The target was a DUF6318 domain-containing protein from Cellulomonas.

Target sequence: MTSGPDQDVTVAPTPPAALDGPATADNAMLVGKYFIQLIPYVIATGETAQWDALSGPDCKFCASARELGLEVATEGQRVTGGAIDVGFGHASEAEEEGVFSASIDYVEHPSQRIAADGTVLKDYPEATTARAHLELRWAEGSWKILGASSDDLGSA

Starting minibinder sequence: SLWDELLQILKDAGVDTSKYASGKSRLQRMFFPEPISIKDWDKLSDEQKEEVEELAKEIKKEP

Folding the sequences together gives this model.
Amino acid sequence: MTSGPDQDVTVAPTPPAALDGPATADNAMLVGKYFIQLIPYVIATGETAQWDALSGPDCKFCASARELGLEVATEGQRVTGGAIDVGFGHASEAEEEGVFSASIDYVEHPSQRIAADGTVLKDYPEATTARAHLELRWAEGSWKILGASSDDLGSA
Amino acid sequence: SLWDELLQILKDAGVDTSKYASGKSRLQRMFFPEPISIKDWDKLSDEQKEEVEELAKEIKKEP
């Protein structure tokens, strides 16, 4: 599936080799990109297995996205749009061993969340250009997302 | 706007709000206040936290 607003968010992104390590800044950045691409997939499908494998126990953003995906799935809602195109990324080692900070530019395309009866529950009609900040830990042979935030890069 | 009111509470507590300025991101609006780091969230008093949470609920009600 190529990028763009018409990308089918119900198709799982391909897991990268970086998931298997080693613990490098480049691999942290690649895992971060994968995690961001999982966001629209989790919300649209409620399929949480890959998300849960990456979600750290104290990552509130991770829990919130998971809960929404489960709500969509269990209440018969559907999501249209919402594809995320990842762009430039960079990561560096944090002070704690095995911890990395990643900064990843992205575009989030317009989306709607729609109830089972067809009611539009949410409408996000504008694409947004933003920068994600992630903390990631490599420990015991796997990556975990410790937390996430998003900066605006301004509206065009 | 409700978003501007929310940002002002964060500013009053000493949080750098430049990264939330537009408030148009689905991820920010949908999951707020969760994207605020623990360090920044701890700068808010309990009253400020309640105010931010109430504003976030009102913002989420917008279609």

All structures and binding outcomes here are predictions, with no affinity measurements behind them.

The first mutant paired L27K, in the binder's second helix, with K61Y, in its fourth. The starting design could not be placed reliably on the target, so neither old residue had known contacts. The pair was predicted to be deleterious. Its placement was also uncertain, which left no structural explanation, and the start remained the running best.

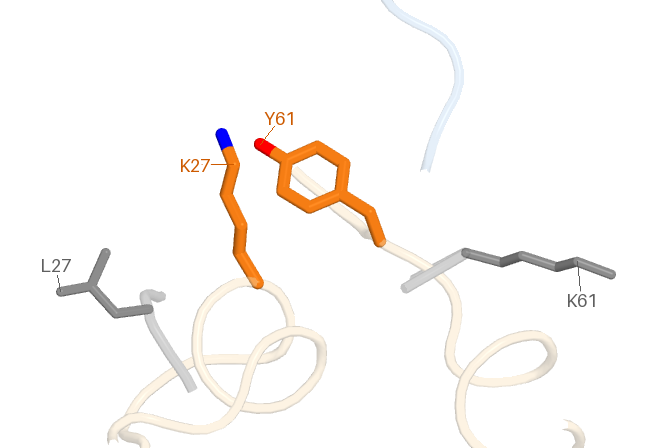
L27K and K61Y are shown with the old binder laid onto the new pose, old side chains gray and new ones orange; target residues, blue in close-ups, are too distant to appear here. The close-ups each come from a single predicted structure, whose polar contacts are dashed; the description keeps to bonds found in a majority of the models.

The next mutant combined G23R in a binder loop with R26H and F31I in the second helix, again at positions with no assignable partners. It was predicted to bind worse than the start and was dropped. No dependable binding mode emerged to suggest which swap mattered.

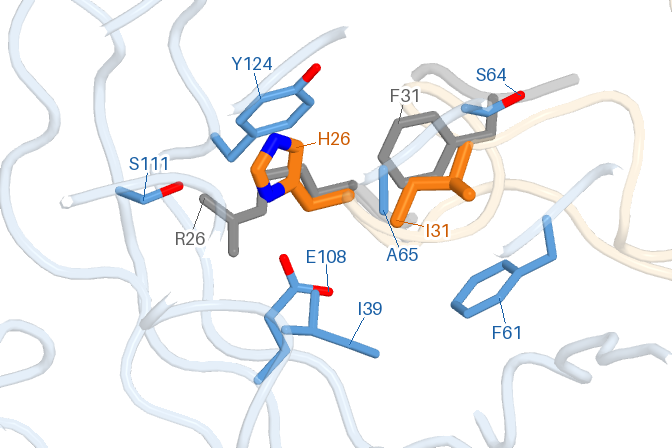
R26H and F31I are shown with target residues including F61, S64, E108 and Y124.

P35V replaced a single loop proline, whose contacts were likewise unknown. This swap was predicted to be strongly beneficial, and the mutant became the running best. The binder now had a defined placement, with V35 resting against target F61 and forming a backbone-to-backbone hydrogen bond with target S150. Proline lacks an amide hydrogen and restricts the chain's shape, so valine probably let the loop pair with the target strand while adding a compact hydrophobic contact.

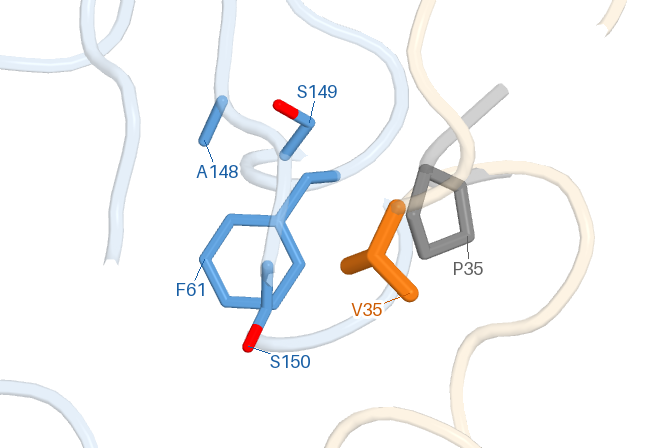
P35V is shown beside target F61, A148, S149 and S150.

R26F and E62W were then made on the V35 background. Binder R26 had lain against target E108 and Y124, with a salt bridge to E108 and a hydrogen bond to the G82 backbone, while the backbone of loop residue E62 had bonded to target K122. Predicted binding was far worse. F26 touched target I43 and Y124 and made a backbone hydrogen bond to E108, and W62 lay along target T119, V120 and L121. Losing arginine's polar contacts may have been costly in this setting, but the bulky tryptophan could also have been responsible.

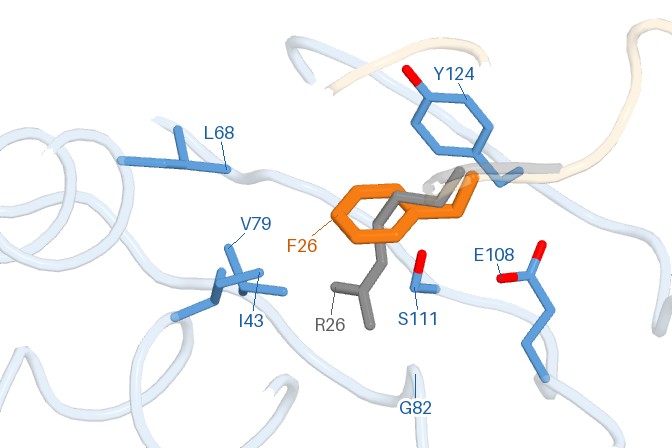
R26F is shown among target residues including I43, G82, E108 and Y124.

P63Y changed the binder's terminal residue, which had only grazed target V120 through D123. The mutant was predicted to bind worse. Y63 merely brushed target L121 and K122. Elsewhere, binder S25 gained a hydrogen bond to target E108, but R26 lost its salt bridge to that residue. The larger ring apparently found little useful surface at the edge of the interface.

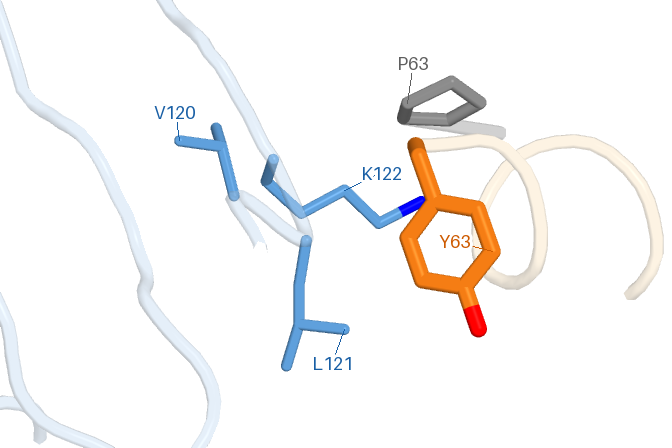
P63Y is shown near target V120, L121 and K122.

Another mutant joined R26F with L27Y and the loop swap E34M. Besides the salt bridge from R26 to target E108, the old residues had supplied packing from L27 on target I39, Y106 and E108, and from E34 on target K60, F61 and S64, with a hydrogen bond to S64. The combination was predicted to be strongly deleterious. F26 and Y27 both found hydrophobic partners, including target I43, but the salt bridge and the S64 hydrogen bond disappeared. Binder M30 also left target Y124, and binder F31 left target S64. Two adjacent rings may have displaced their neighbours, although no swap was isolated.

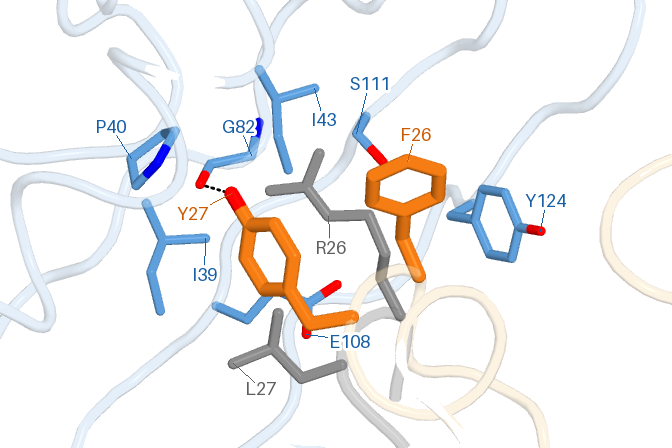
R26F and L27Y are shown with target residues including I39, I43, G82, E108 and Y124.

E34R alone reversed the charge of the binder residue lying against target K60, F61 and S64. The prediction was for worse binding. R34 still touched K60 and F61 but lost both the packing and the hydrogen bond with S64. That loss, together with a positive charge beside a target lysine, plausibly outweighed new hydrogen bonds from binder residues 25 to 27 to target E108.

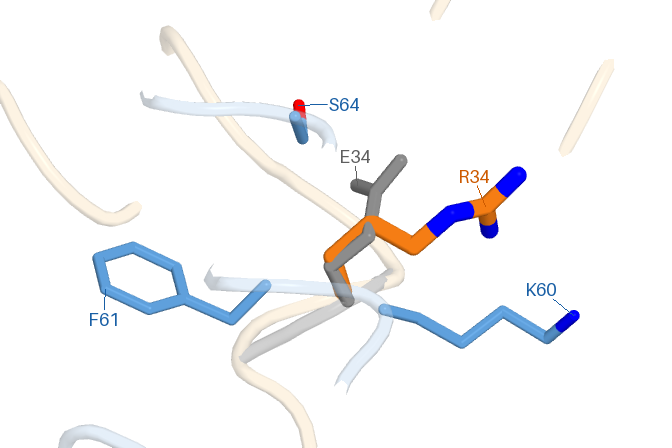
E34R is shown with target K60, F61 and S64.

K24E, R26F and Q28Y came together next. Binder K24, in a loop, had formed a salt bridge with target E126, R26 another with target E108, and the helical Q28 a hydrogen bond to the target S150 backbone. This mutant was predicted to bind far worse, and it no longer had a reliable placement. Removing several polar links at once, while putting an acid near E126, was a likely cause.

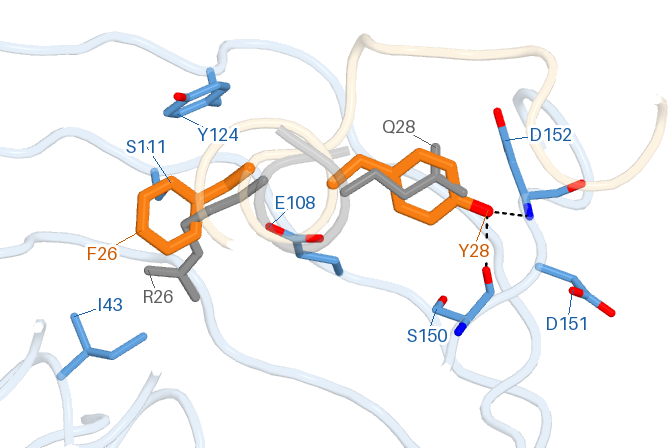
R26F and Q28Y are shown with target residues including E108, Y124, S150 and D152.

The following mutant carried F31Q, V35A and P63V. Binder F31 had nestled among target I43, F61, S64, A65 and L68, V35 had also touched F61, and P63 had made only glancing contact. The set was predicted to be highly deleterious, leaving the binding mode unresolved. A polar residue at 31 and a smaller one at 35 probably stripped away much of the hydrophobic contact around target F61.

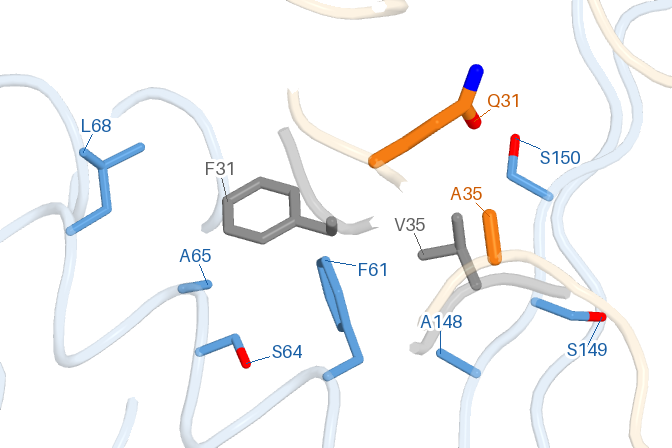
F31Q and V35A are laid onto the earlier design's pose, with target residues including F61, A65, L68 and S150.

G23I, S37K and P63I altered three binder loop residues that had skimmed target D152, S149 and the V120 to D123 stretch, respectively. Binding was predicted to be far worse, with no trustworthy placement. Such light contacts did not explain so large a change, though isoleucine may have blocked a loop shape available to glycine.

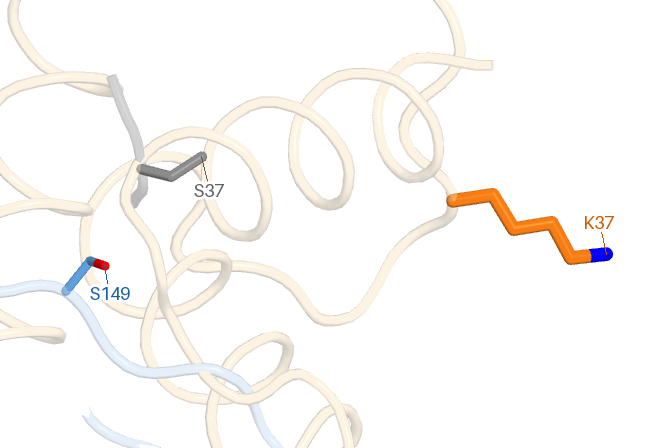
S37K is laid onto the earlier design's pose beside target S149.

Y20L was paired with R26M. Binder Y20, in a loop, had scarcely reached target S150, whereas R26 had engaged target G82, E108 and Y124. The pair was predicted to be strongly deleterious, so the P35V mutant stayed the running best. No clear binding mode survived. Methionine could not reproduce arginine's side-chain bonds, but the tyrosine might also have supported the binder's own loop.

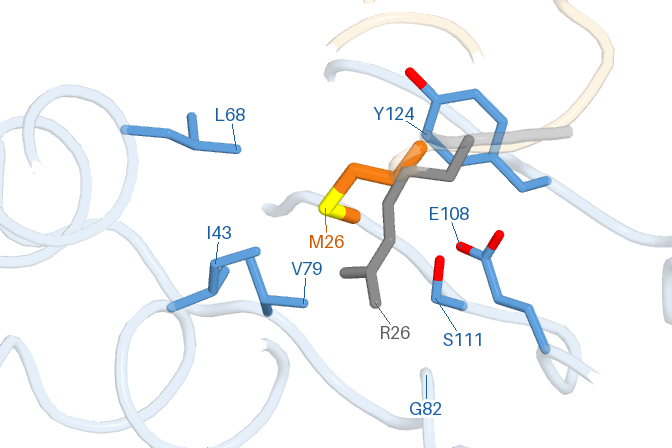
R26M is shown among target residues including I43, G82, E108 and Y124.

K19L, L27V and E62Q followed. Binder loop residue K19 had touched target D151 and paired its backbone with D152, L27 had contacted target I39, Y106 and E108, and the E62 backbone had bonded to target K122. Predicted to bind better, this mutant became the running best. L19 and Q62 kept their predecessors' contacts. V27 gave up I39 but gained a backbone hydrogen bond to E108, which binder S25 now also bonded, while the R26 salt bridge and the hydrogen bond from E34 to target S64 were lost. The smaller valine may have let the helix settle against E108, although the three swaps shared the credit.

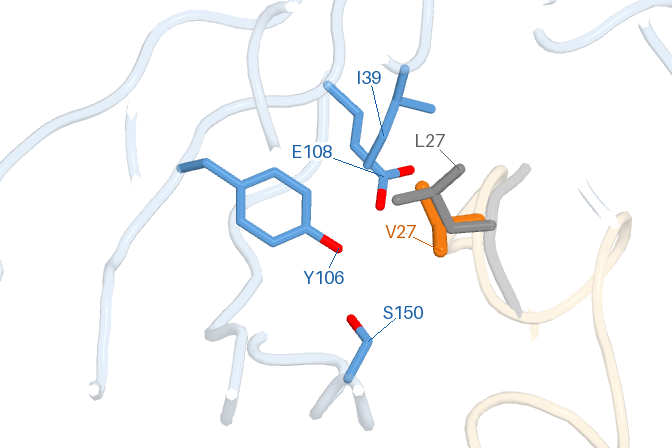
L27V is shown with target I39, Y106, E108 and S150.

The next mutant reversed two of those swaps, through L19K and Q62E, and added R26F. L19 had contacted target D151 and D152, and Q62 target K122. R26 had by now lain against target G82, S111 and Y124, with hydrogen bonds to G82, E108 and H109. The change was predicted to be beneficial and was carried forward. Contacts at 19 and 62 were unchanged, while F26 met target I43 and Y124 and kept the backbone bond to E108. Phenylalanine had appeared earlier only in losing mutants, with different companions and a larger residue at 27. It may have suited a background in which V27 left room and the R26 salt bridge was already gone.

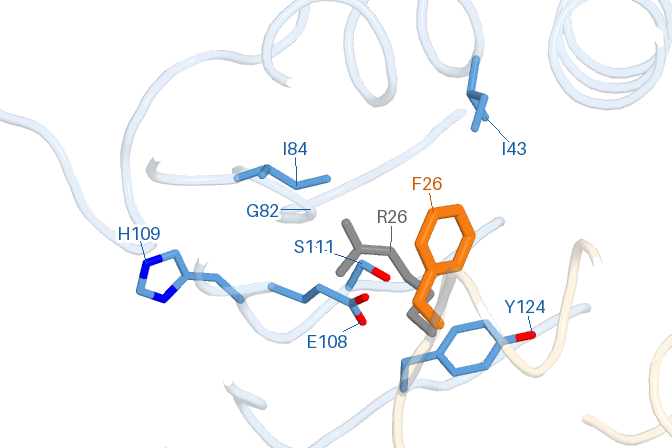
R26F is shown with target residues including I43, G82, I84, E108 and Y124.

F32I, in a binder loop, and I38G, in the third helix, replaced residues with no lasting hold on the target. The mutant was predicted to bind better and took over as the running best. Neither new residue made steady contact either, though binder F26 gained packing on target G82 and binder M30 lost it on target K122. These shifts did not clearly explain the gain, which may have come indirectly from the binder's own shape.

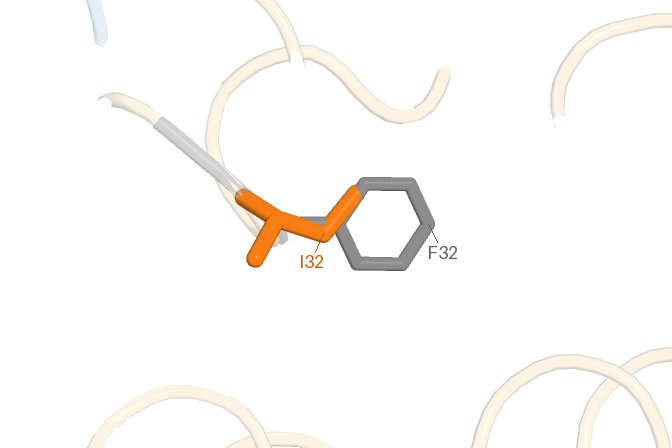
F32I is shown with no target residue near enough to be drawn.

S22R lengthened a binder loop residue that had hydrogen-bonded to target D152. It was predicted to be strongly deleterious. R22 formed salt bridges with target E126 and D152, touched G154 and bonded to S155, yet binder K24 lost its packing on E126, and F26 moved from target G82 and I84 to I43. Arginine may have competed with K24 and shifted the helix. Attractive new contacts were therefore a poor guide without a check on what the neighbours lost.

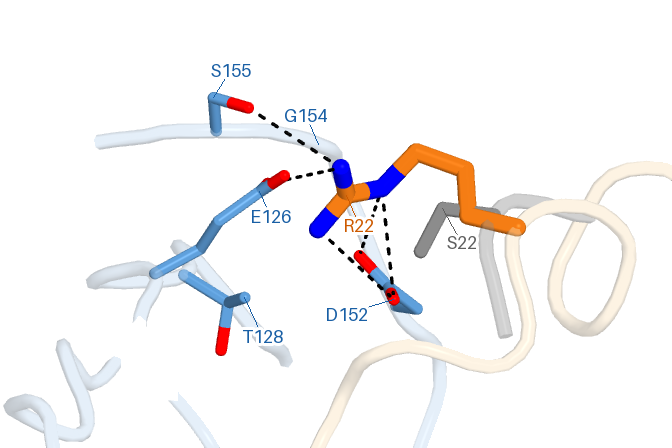
S22R is shown with target E126, T128, D152, G154 and S155.

F26R and V27L restored two starting residues, alongside V35A. F26 had touched target G82, I84, E108 and Y124, V27 had touched E108, and V35 had rested on target F61 and S149. Far worse binding was predicted. R26 regained the E108 salt bridge and L27 reached target I39 and Y106, but binder S25 lost its hydrogen bond to E108. A35 kept the backbone bond with target S150 and none of valine's packing. This suggested that backbone pairing alone was not enough at 35, though the two reversions may also have contributed.

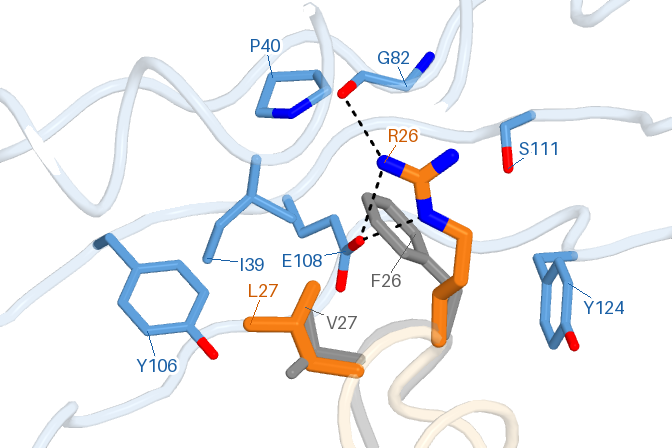
F26R and V27L are shown with target residues including I39, G82, Y106, E108 and Y124.

E34Q and V35G changed adjacent binder loop residues, the first lying against target K60 and S64 and the second against target F61 and S149. The mutant was predicted to bind much worse and could not be positioned with confidence. Glycine probably removed packing and loosened the loop, while glutamine gave up the negative charge near target K60.

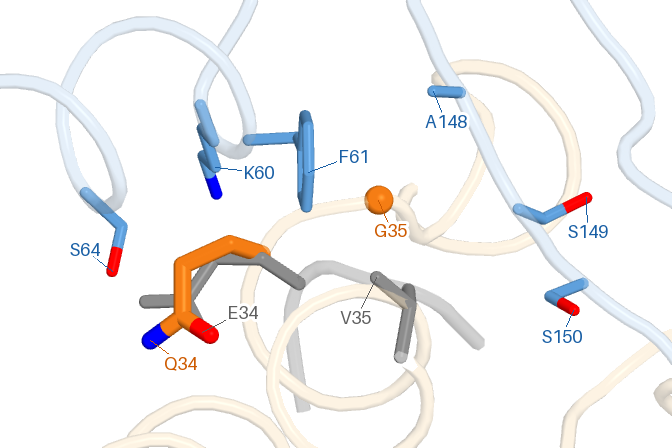
E34Q and V35G are shown with target residues including K60, F61, S64 and S149.

S25L and M30N replaced a loop serine that had hydrogen-bonded to target E108 and a helical methionine that had touched target L68 and Y124. Together they were predicted to be highly deleterious, and the placement again became uncertain. Either mismatch could have mattered, since leucine's side chain cannot bond to an acid and asparagine is short and polar for a hydrophobic surface.

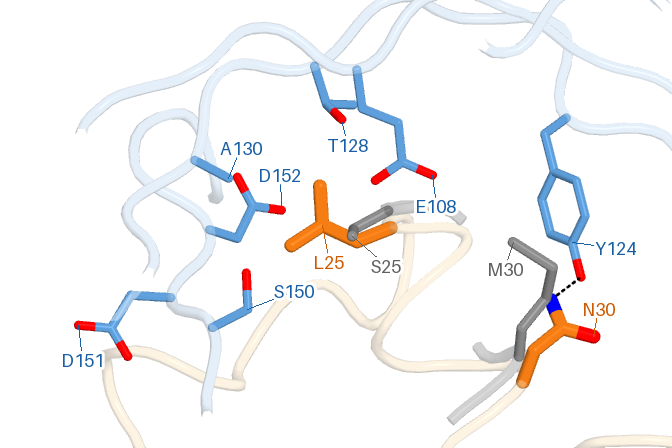
S25L and M30N are shown with target residues including E108, Y124 and D152.

Q28T shortened the binder residue that had bonded to the target S150 backbone and leaned on D152. The swap was predicted to be deleterious and was not kept. T28 only grazed those residues, and binder V35 lost contact with target S149. Threonine probably lacked the necessary reach, and new backbone bonds from binder residues 23 to 25 to D152 did not make up for it.

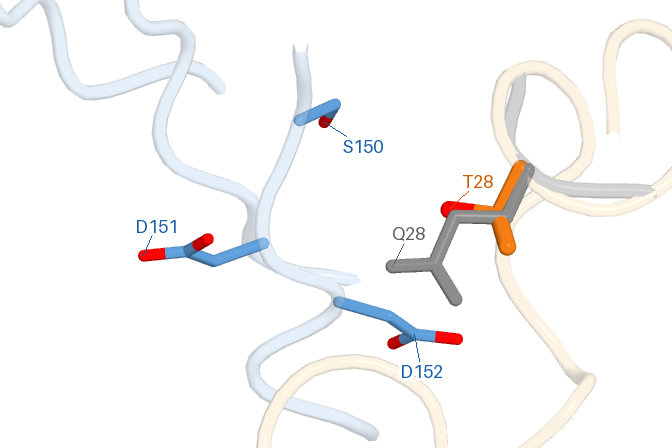
Q28T is shown with target S150, D151 and D152.

The best design overall was the mutant that added F32I and I38G to the retained R26F, V27 from L27V, and P35V. It was predicted to bind far better than the start, with a confidently modelled interface.

Final sequence: SLWDELLQILKDAGVDTSKYASGKSFVQRMFIPEVISGKDWDKLSDEQKEEVEELAKEIKKEP

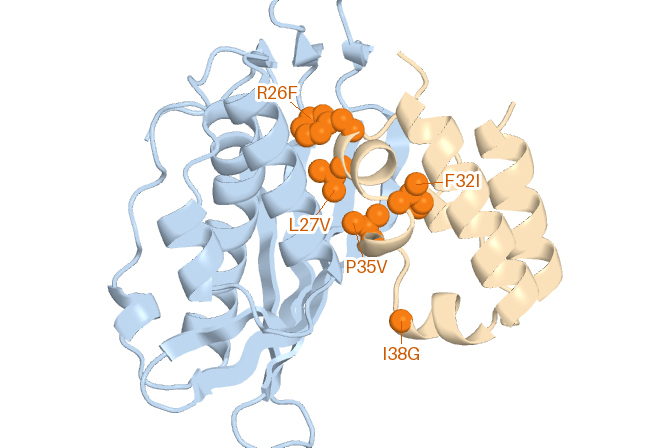
The whole final complex is shown with the target pale blue, the binder pale orange and the side chains that differ from the start as orange spheres.

For this target, the predictions favored a hydrophobic centre on the binder's second helix and the loop after it. Binder F31 covered target I43, F61, S64, A65 and L68, while F26, R29 and M30 gathered around target Y124. The clearest single lesson was valine at binder position 35, which combined packing on target F61 and S149 with backbone pairing to S150. An aromatic residue at 26 was favored only alongside the compact V27, with both backbones bonding to target E108. I32 and G38 were favored as a pair, without steady target contact.

Around that centre, the predictions favored polar side chains of suitable length and charge: binder S22 for target D152, K24 for target E126, S25 for target E108, Q28 for the target S150 backbone, and E34 beside target K60 and S64. Backbone hydrogen bonds held the edges, from binder K19 to target D152 and from binder K60 and E62 to target K122. Single swaps argued against proline at binder position 35, arginine at 22 or 34, threonine at 28 and tyrosine at 63. With less certainty, because they came in combinations, the predictions also disfavored alanine or glycine at 35, polar residues at 30 or 31, and an acid at 24.